Q: A phenylalanine juts from a helix of the bacterial addiction module antidote protein, amid the site where an 86-residue minibinder is modelled to sit.

The target sequence is: MKTTRTNKTTKVHRTHQEATVESFRRDPKFAAAYLNAVLEDGGRAELMTALRYVTEAFGGVSAVAQKTGLNTTTLYRTLSPRGNPELKSFMDIMKAVGMRILVEPTPARR

The starting binder is: MKVFKYEAYDESGKKSIKLRFVASEDIVLVVSPDEPLYLPKEELMKKPVEVVLDDITIYVEAFRINGYEVLRIEDSNGNEVILRLQ

The two are predicted to dock like this:
């Protein structure tokens, strides 16, 4: 059995979170790719977690709350795995972090 | 920037987990139902990294071949993929 565990099995270390956030800041296309990967077939909890990382990268919770007019305490809750925002709130947050929502048809079967 | 899907199986082949790998210039994120797992490419190029998710084990490594970056992913059931990252 190989026992080389570089990262903990189920949890993101705080240092790793900071590195992820810095990577998103340096490369907004990477942040978008991450969000799109989650949107494609992830669950709501996974999506809210992903949006938390993107929010930290592109302004932080306080700045995004100001841009959206949302209560900051509410936004902290929304950006947790248990968060379940109304559609308008979700769209406002995406706009505030500099992301556009675009739709395309699912690839057709031959 | 590359996104890939991978379904990892346990040794028995009866249990699986669907994962996504999102690669940037210097890191690979493993996207799972839990929080994302951060894998620096520098570490992946030194030796294979063992990742355990929901009792399913995968091994991830990276190498540079003729100017291309390649990611190798293997589960405990012999399912292997080799992906070009660029």
């Amino acid at each position: 059995m190989k026992t080389t565990r570089t990262n903990k099995t189920t949890k993101v270390h705080r240092t790793h979170q900071e590195a992820t956030v810095e990577s998103f800041r340096r490369d907004p296309k990477f942040a978008a790719a991450y969000l799109n990967a989650v949107l494609e077939d992830g669950g709501r909890a996974e999506l809210m977690t992903a949006l938390r990382y993107v929010t930290e990268a592109f302004g932080g919770v306080s700045a995004v709350a100001q841009k959206t007019g949302l209560n900051t305490t509410t936004l902290y809750r929304t950006l947790s795995p248990r968060g379940n925002p109304e559609l308008k709130s979700f769209m406002d947050i995406m706009k505030a972090v500099g992301m556009r929502i675009l739709v395309e048809p699912t690839p057709a079967r031959r | 920037m590359k996104v890939f899907k991978y379904e990892a199986y346990d040794e028995s082949g009866k249990k699986s987990i669907k994962l996504r790998f999102v690669a940037s210039e210097d890191i690979v994120l493993v996207v799972s139902p839990d929080e994302p797992l951060y894998l620096p490419k520098e570490e992946l190029m030194k030796k294979p990294v063992e990742v355990v998710l929901d009792d399913i084990t995968i091994y991830v490594e990276a190498f540079r071949i003729n100017g291309y970056e390649v990611l190798r992913i293997e589960d405990s059931n012999g399912n292997e993929v080799i992906l070009r990252l660029q």

How are changes to this binder judged?

A: Each candidate is compared with the running best, initially the starting binder. All structures and binding effects are computed, not measured.

Q: Binder Pro36, in a loop, rests against target Tyr34 and Tyr53. Does Pro36Phe improve complementarity at the interface?

A: No, predicted binding worsens, so proline stays. The candidate has no reliable placement on the target, perhaps because phenylalanine is too bulky or the loop needs proline's rigidity.

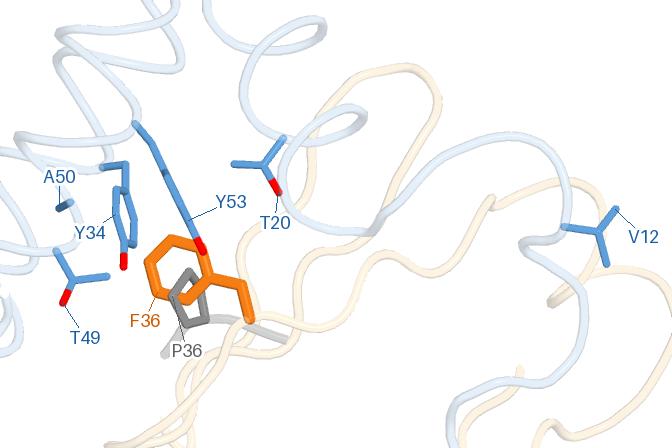
Pro36Phe, with the old side chain gray, the new one orange, and target residues including Tyr34 and Tyr53 blue. In every panel, a dashed line is a polar contact in that particular model; some don't hold up in repeat predictions, and the text doesn't count them.

Q: On strand 3, binder Leu29 touches target Thr20, Phe24, Phe30 and Tyr34. Gain, loss or no change from Leu29Phe?

A: A predicted loss, and leucine is kept. The binder's position becomes uncertain, suggesting that this aromatic cluster lacks room for another ring.

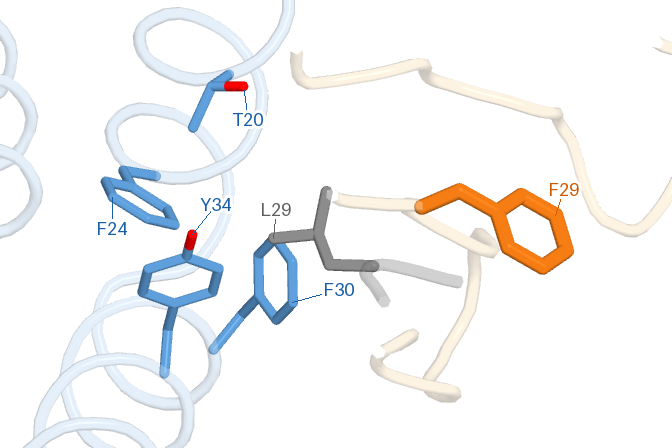
Leu29Phe among target Thr20, Phe24, Phe30 and Tyr34.

Q: Binder Leu39, on strand 4, has no consistent target contact. Could Leu39Ser weaken the interaction?

A: Unlikely; it should stay similar, and the running best stands. The binder sits differently, but serine likewise finds no lasting partner.

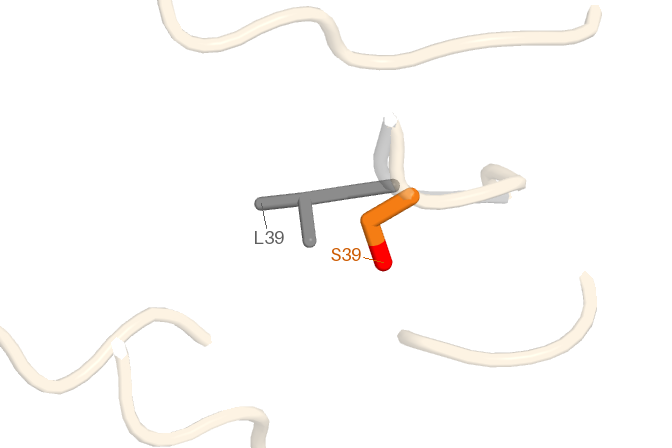
Leu39Ser, with the old binder laid onto the new pose.

Q: Binder Val22, on strand 2, meets target Phe30 and Ala33. How would binding shift with Val22Phe?

A: It would probably not shift, so valine remains. The ring reaches target Phe30, Tyr34 and Ala37, but the binder moves, and its Ser24, Leu29 and Pro36 give up some packing. Gains and losses may cancel.

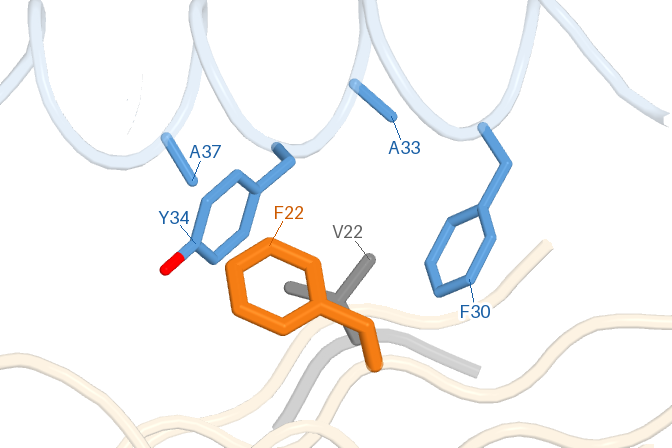
Val22Phe beside target Phe30, Ala33, Tyr34 and Ala37.

Q: Binder Leu37, on strand 4, grazes target Asn7 and Lys8. Does Leu37Gln improve the fit?

A: Yes, predicted binding improves, making this the running best. The binder shifts, and glutamine just brushes target His16. A polar side chain may suit this edge, but so faint a contact does not explain the gain.

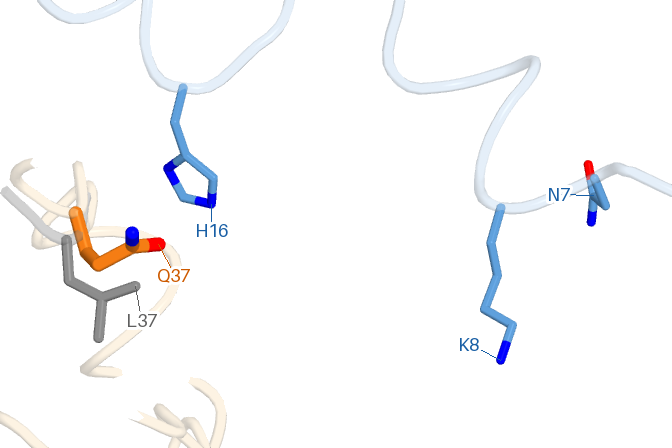
Leu37Gln with target Asn7, Lys8 and His16.

Q: Binder Ser24, in a loop, lies against target Phe30. Gain, loss or no change from Ser24Asp?

A: A computed loss, so serine stays. No dependable complex emerges. A negative charge may be unwelcome beside an aromatic ring and close to target Asp27.

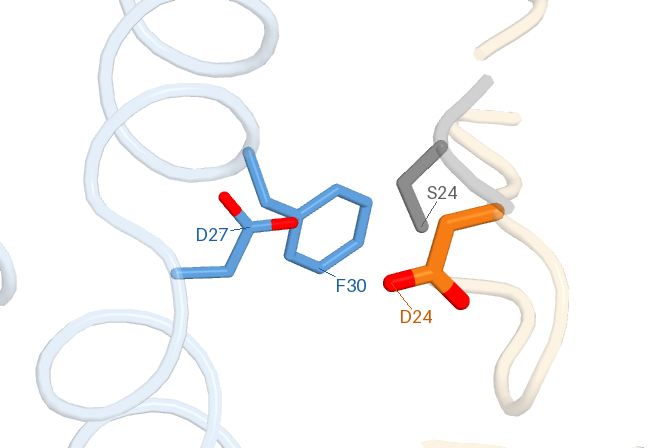
Ser24Asp near target Asp27 and Phe30.

Q: Binder Pro40, on strand 4, makes no regular contact with the target. Could Pro40Lys weaken the interaction?

A: Unlikely; it should stay similar, and the change is not kept. Lysine also finds nothing to hold, which may be why its charge matters little.

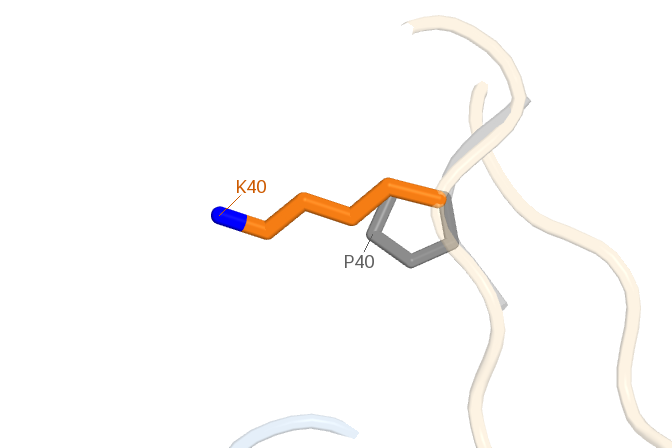
Pro40Lys, with the old binder superimposed on the new pose.

Q: Binder Val31, on strand 3, presses against target Tyr34. How would binding shift with Val31Trp?

A: It would likely weaken greatly, so valine is retained. The binder can no longer be placed with confidence. The large indole probably cannot fit where a small branched side chain does.

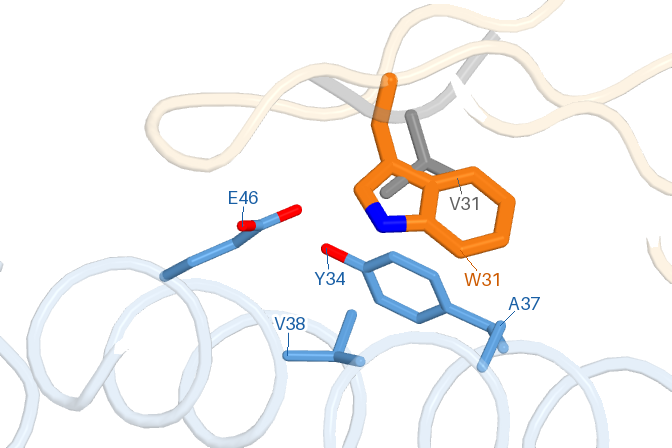
Val31Trp laid onto the earlier pose, with target Tyr34, Ala37, Val38 and Glu46.

Q: Binder Pro36 still sits against target Tyr34 and Tyr53. Does Pro36His improve complementarity?

A: No, predicted binding worsens sharply, with no trustworthy pose, and proline stays. Both histidine and phenylalanine lose here, which points to a need for proline's compact shape or backbone constraint.

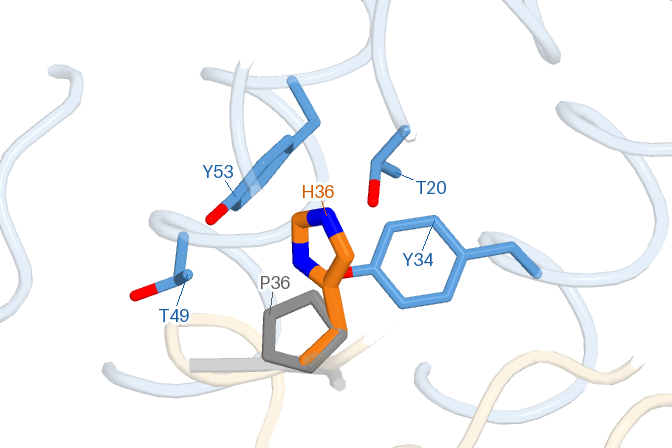
Pro36His laid onto the earlier pose, with target Thr20, Tyr34, Thr49 and Tyr53.

Q: Binder Ser32, in a loop, only skims target Glu46. Gain, loss or no change from Ser32Arg?

A: A large predicted loss, so serine remains. Arginine could in principle pair with glutamate, yet the complex becomes uncertain. Serine's slight contact explains little, though the loop may need a small residue.

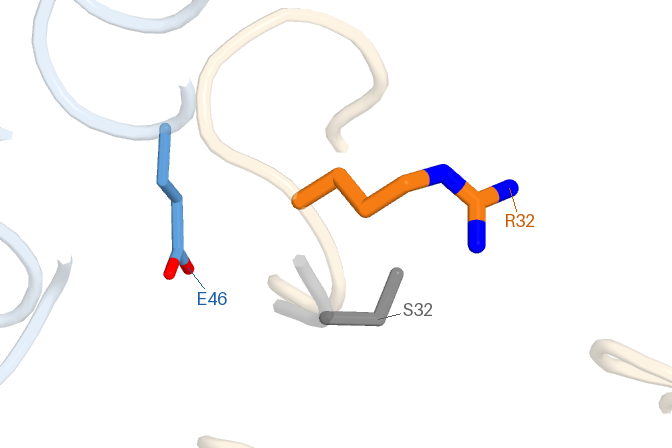
Ser32Arg laid onto the earlier pose, with target Glu46.

Q: Binder Arg20, on strand 2, hydrogen-bonds to the backbone of target Ala37 and forms salt bridges with target Asp41 and Glu46. Could Arg20Val weaken the interaction?

A: Yes, it likely weakens it, and arginine is kept. The binder adopts another pose, with valine making no stable contact. It presumably lacks the reach and charge for this acidic patch.

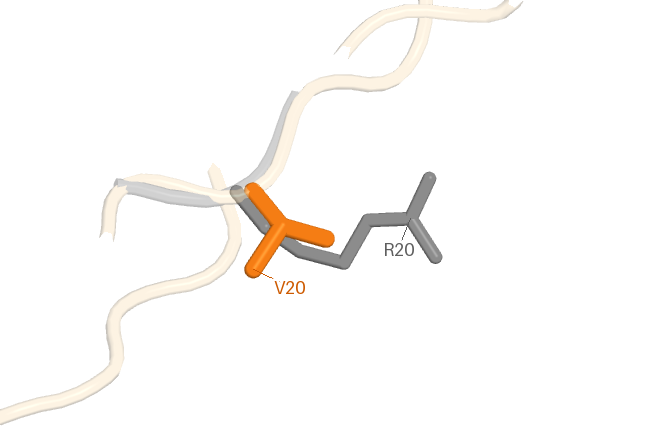
Arg20Val, with the old binder overlaid on the new pose.

Q: Binder Ile27, on strand 3, leans on target Phe30. How would binding shift with Ile27Lys?

A: It would probably strengthen greatly, and this becomes the running best. Lysine still touches target Phe30, while also lying against target Asp27 and forming a salt bridge with it. Its carbon chain seems to preserve the packing while its tip supplies a matching charge. Elsewhere, binder Val3 and Ser24 lose packing, and a backbone hydrogen bond involving binder Tyr38 moves from target His16 to Thr20.

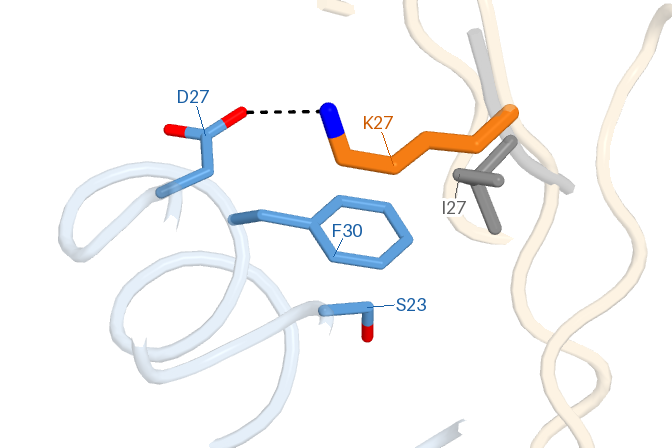
Ile27Lys beside target Ser23, Asp27 and Phe30.

Q: Binder Asp34, in a loop, hardly reaches target Thr49. Does Asp34Glu improve the fit?

A: No, predicted binding is essentially unchanged, so aspartate stays. Glutamate also only grazes that threonine, and its extra length apparently adds nothing.

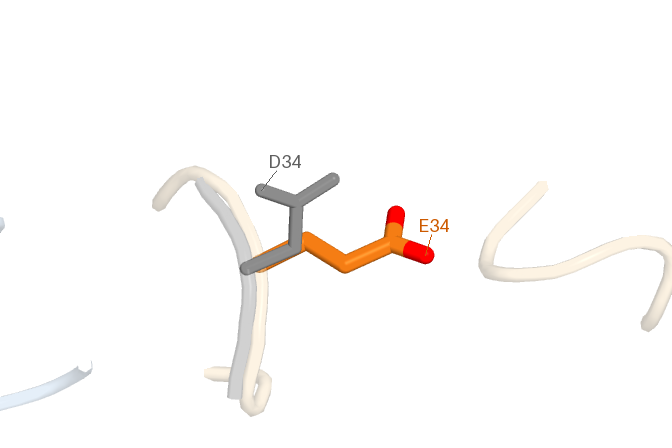
Close-up of Asp34Glu on the binder.

Q: Binder Lys27 now touches target Phe30 and pairs with target Asp27. Gain, loss or no change from Lys27Phe?

A: A large computed loss, so lysine is kept. No convincing pose is found. Phenylalanine cannot form the salt bridge, and its rigid ring may fit poorly where isoleucine and lysine are both accommodated.

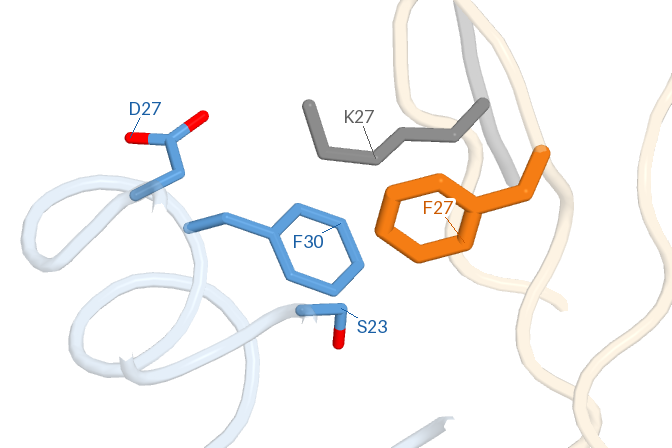
Lys27Phe with target Ser23, Asp27 and Phe30.

Q: Binder Leu29 nestles among target Phe24, Phe30 and Tyr34. Could Leu29Trp weaken the interaction?

A: Yes, it likely weakens it severely, and leucine remains. As with phenylalanine here, the binder's placement is unresolved, reinforcing the inference that large rings crowd this pocket.

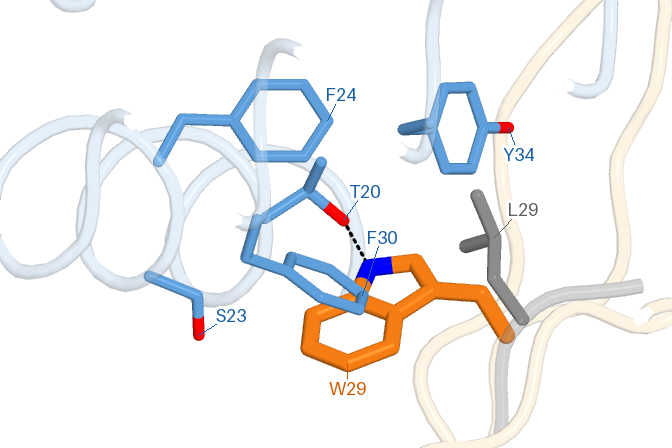
Leu29Trp among target residues including Phe24, Phe30 and Tyr34.

Q: Binder Val3, on strand 1, lightly brushes target Ala37. How would binding shift with Val3Ile?

A: It would probably not shift, so valine stays. Isoleucine settles more fully against that alanine, but the added contact seems too small to matter.

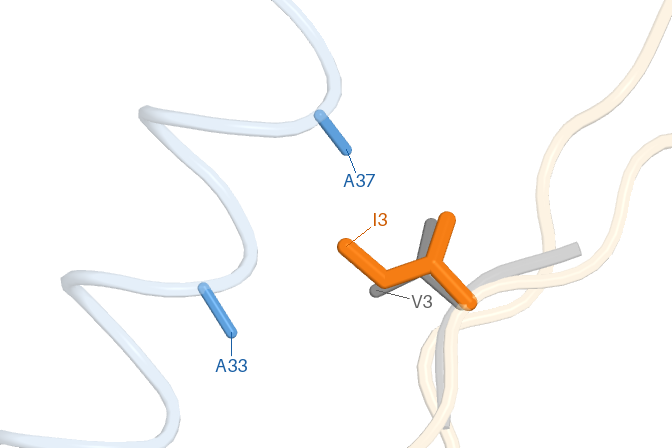
Val3Ile near target Ala33 and Ala37.

Q: Binder Arg20 now lies against target Ala37, hydrogen-bonds to its backbone and pairs with target Asp41. Does Arg20Gln improve complementarity?

A: No, predicted binding worsens greatly, and arginine stays. Glutamine keeps the hydrogen bond and touches both residues, but forms no salt bridge. The bridges from binder Lys27 to target Asp27 and binder Glu35 to target Arg52 also disappear, although binder Val3, Val22 and Ser24 gain packing. Together with the valine result, this suggests that positive charge matters here.

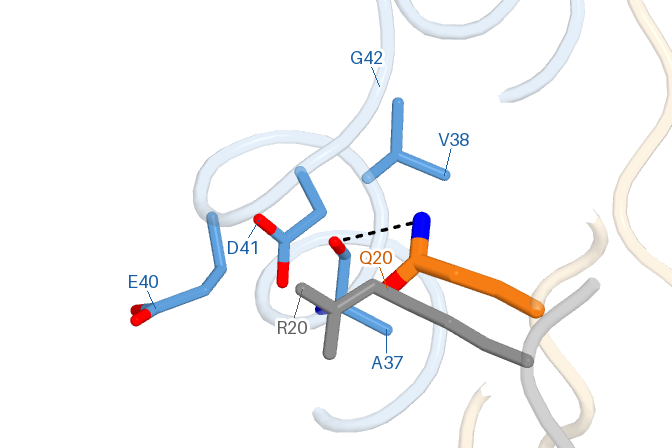
Arg20Gln with target residues including Ala37, Glu40 and Asp41.

Q: Binder Tyr38, on strand 4, contacts target Ala19, Thr20 and Ser23, with a backbone hydrogen bond to that threonine. Gain, loss or no change from Tyr38Leu?

A: A predicted gain, giving a new running best. Leucine drops the hydrogen bond but reaches target Phe30 alongside Thr20 and Ser23. Binder Ser24 regains target Phe30, while binder Lys27 moves its packing from target Asp27 to Ser23 and keeps its salt bridge. A snugger fit around the phenylalanine may be the reason.

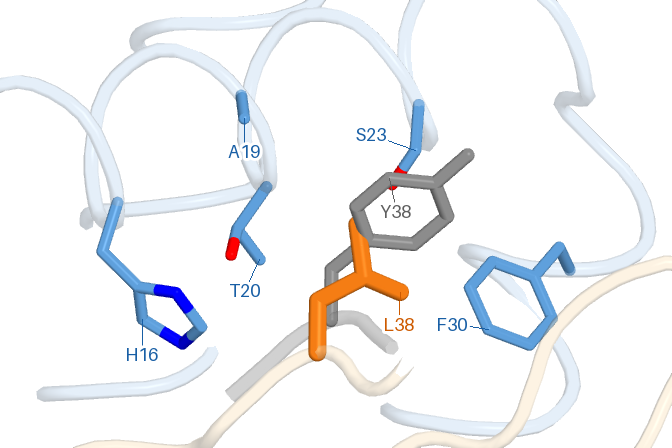
Tyr38Leu with target His16, Ala19, Thr20, Ser23 and Phe30.

Q: With binder Leu38 against target Thr20, Ser23 and Phe30, could Leu38Arg weaken the interaction?

A: Yes, it likely weakens it, so leucine is kept. Arginine touches target Ala19 and Thr20 but, like tyrosine, misses Phe30. Leucine's advantage may lie in that nonpolar contact.

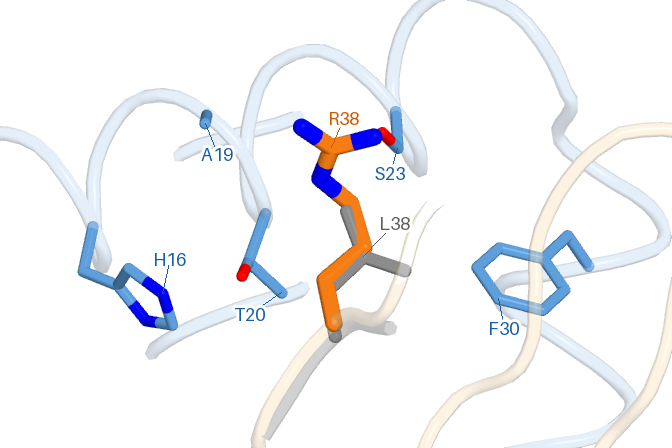
Leu38Arg with target His16, Ala19, Thr20, Ser23 and Phe30.

Q: Which candidate ranks best overall?

A: The one carrying Ile27Lys + Leu37Gln + Tyr38Leu. Its predicted binding is far better than the starting binder's, and its interface is modelled with confidence.

Its sequence is: MKVFKYEAYDESGKKSIKLRFVASEDKVLVVSPDEPQLLPKEELMKKPVEVVLDDITIYVEAFRINGYEVLRIEDSNGNEVILRLQ

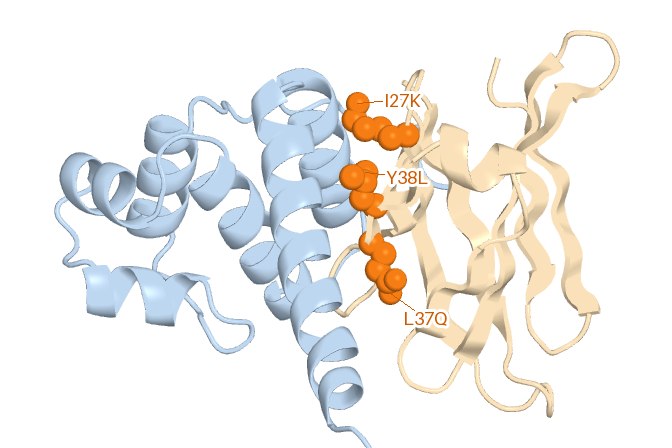
The whole complex, target pale blue and binder pale orange, with the Ile27Lys + Leu37Gln + Tyr38Leu side chains as orange spheres.

Q: What does this target want from a binder?

A: The predictions favor compact, mostly nonpolar packing around target Phe30 and Tyr34, carried by binder Val22, Leu29, Val31, Pro36 and Leu38, with Met1 and Ser24 alongside. Around that core they favor matching charges: binder Lys27 against target Asp27, and binder Arg20 against target Asp41. Binder Lys5 and Glu35 also form salt bridges, though no candidate changes them. At the edge, glutamine is preferred to leucine at binder position 37, for unclear reasons.

They disfavor aromatic rings at binder positions 27, 29, 31 and 36, aspartate at 24, arginine at 32 or 38, and removing the charge at 20. Extra contact alone, as at binder position 3, brings no expected gain. The site appears to reward side chains that fit its aromatic core closely and reach the acidic residues on its rim.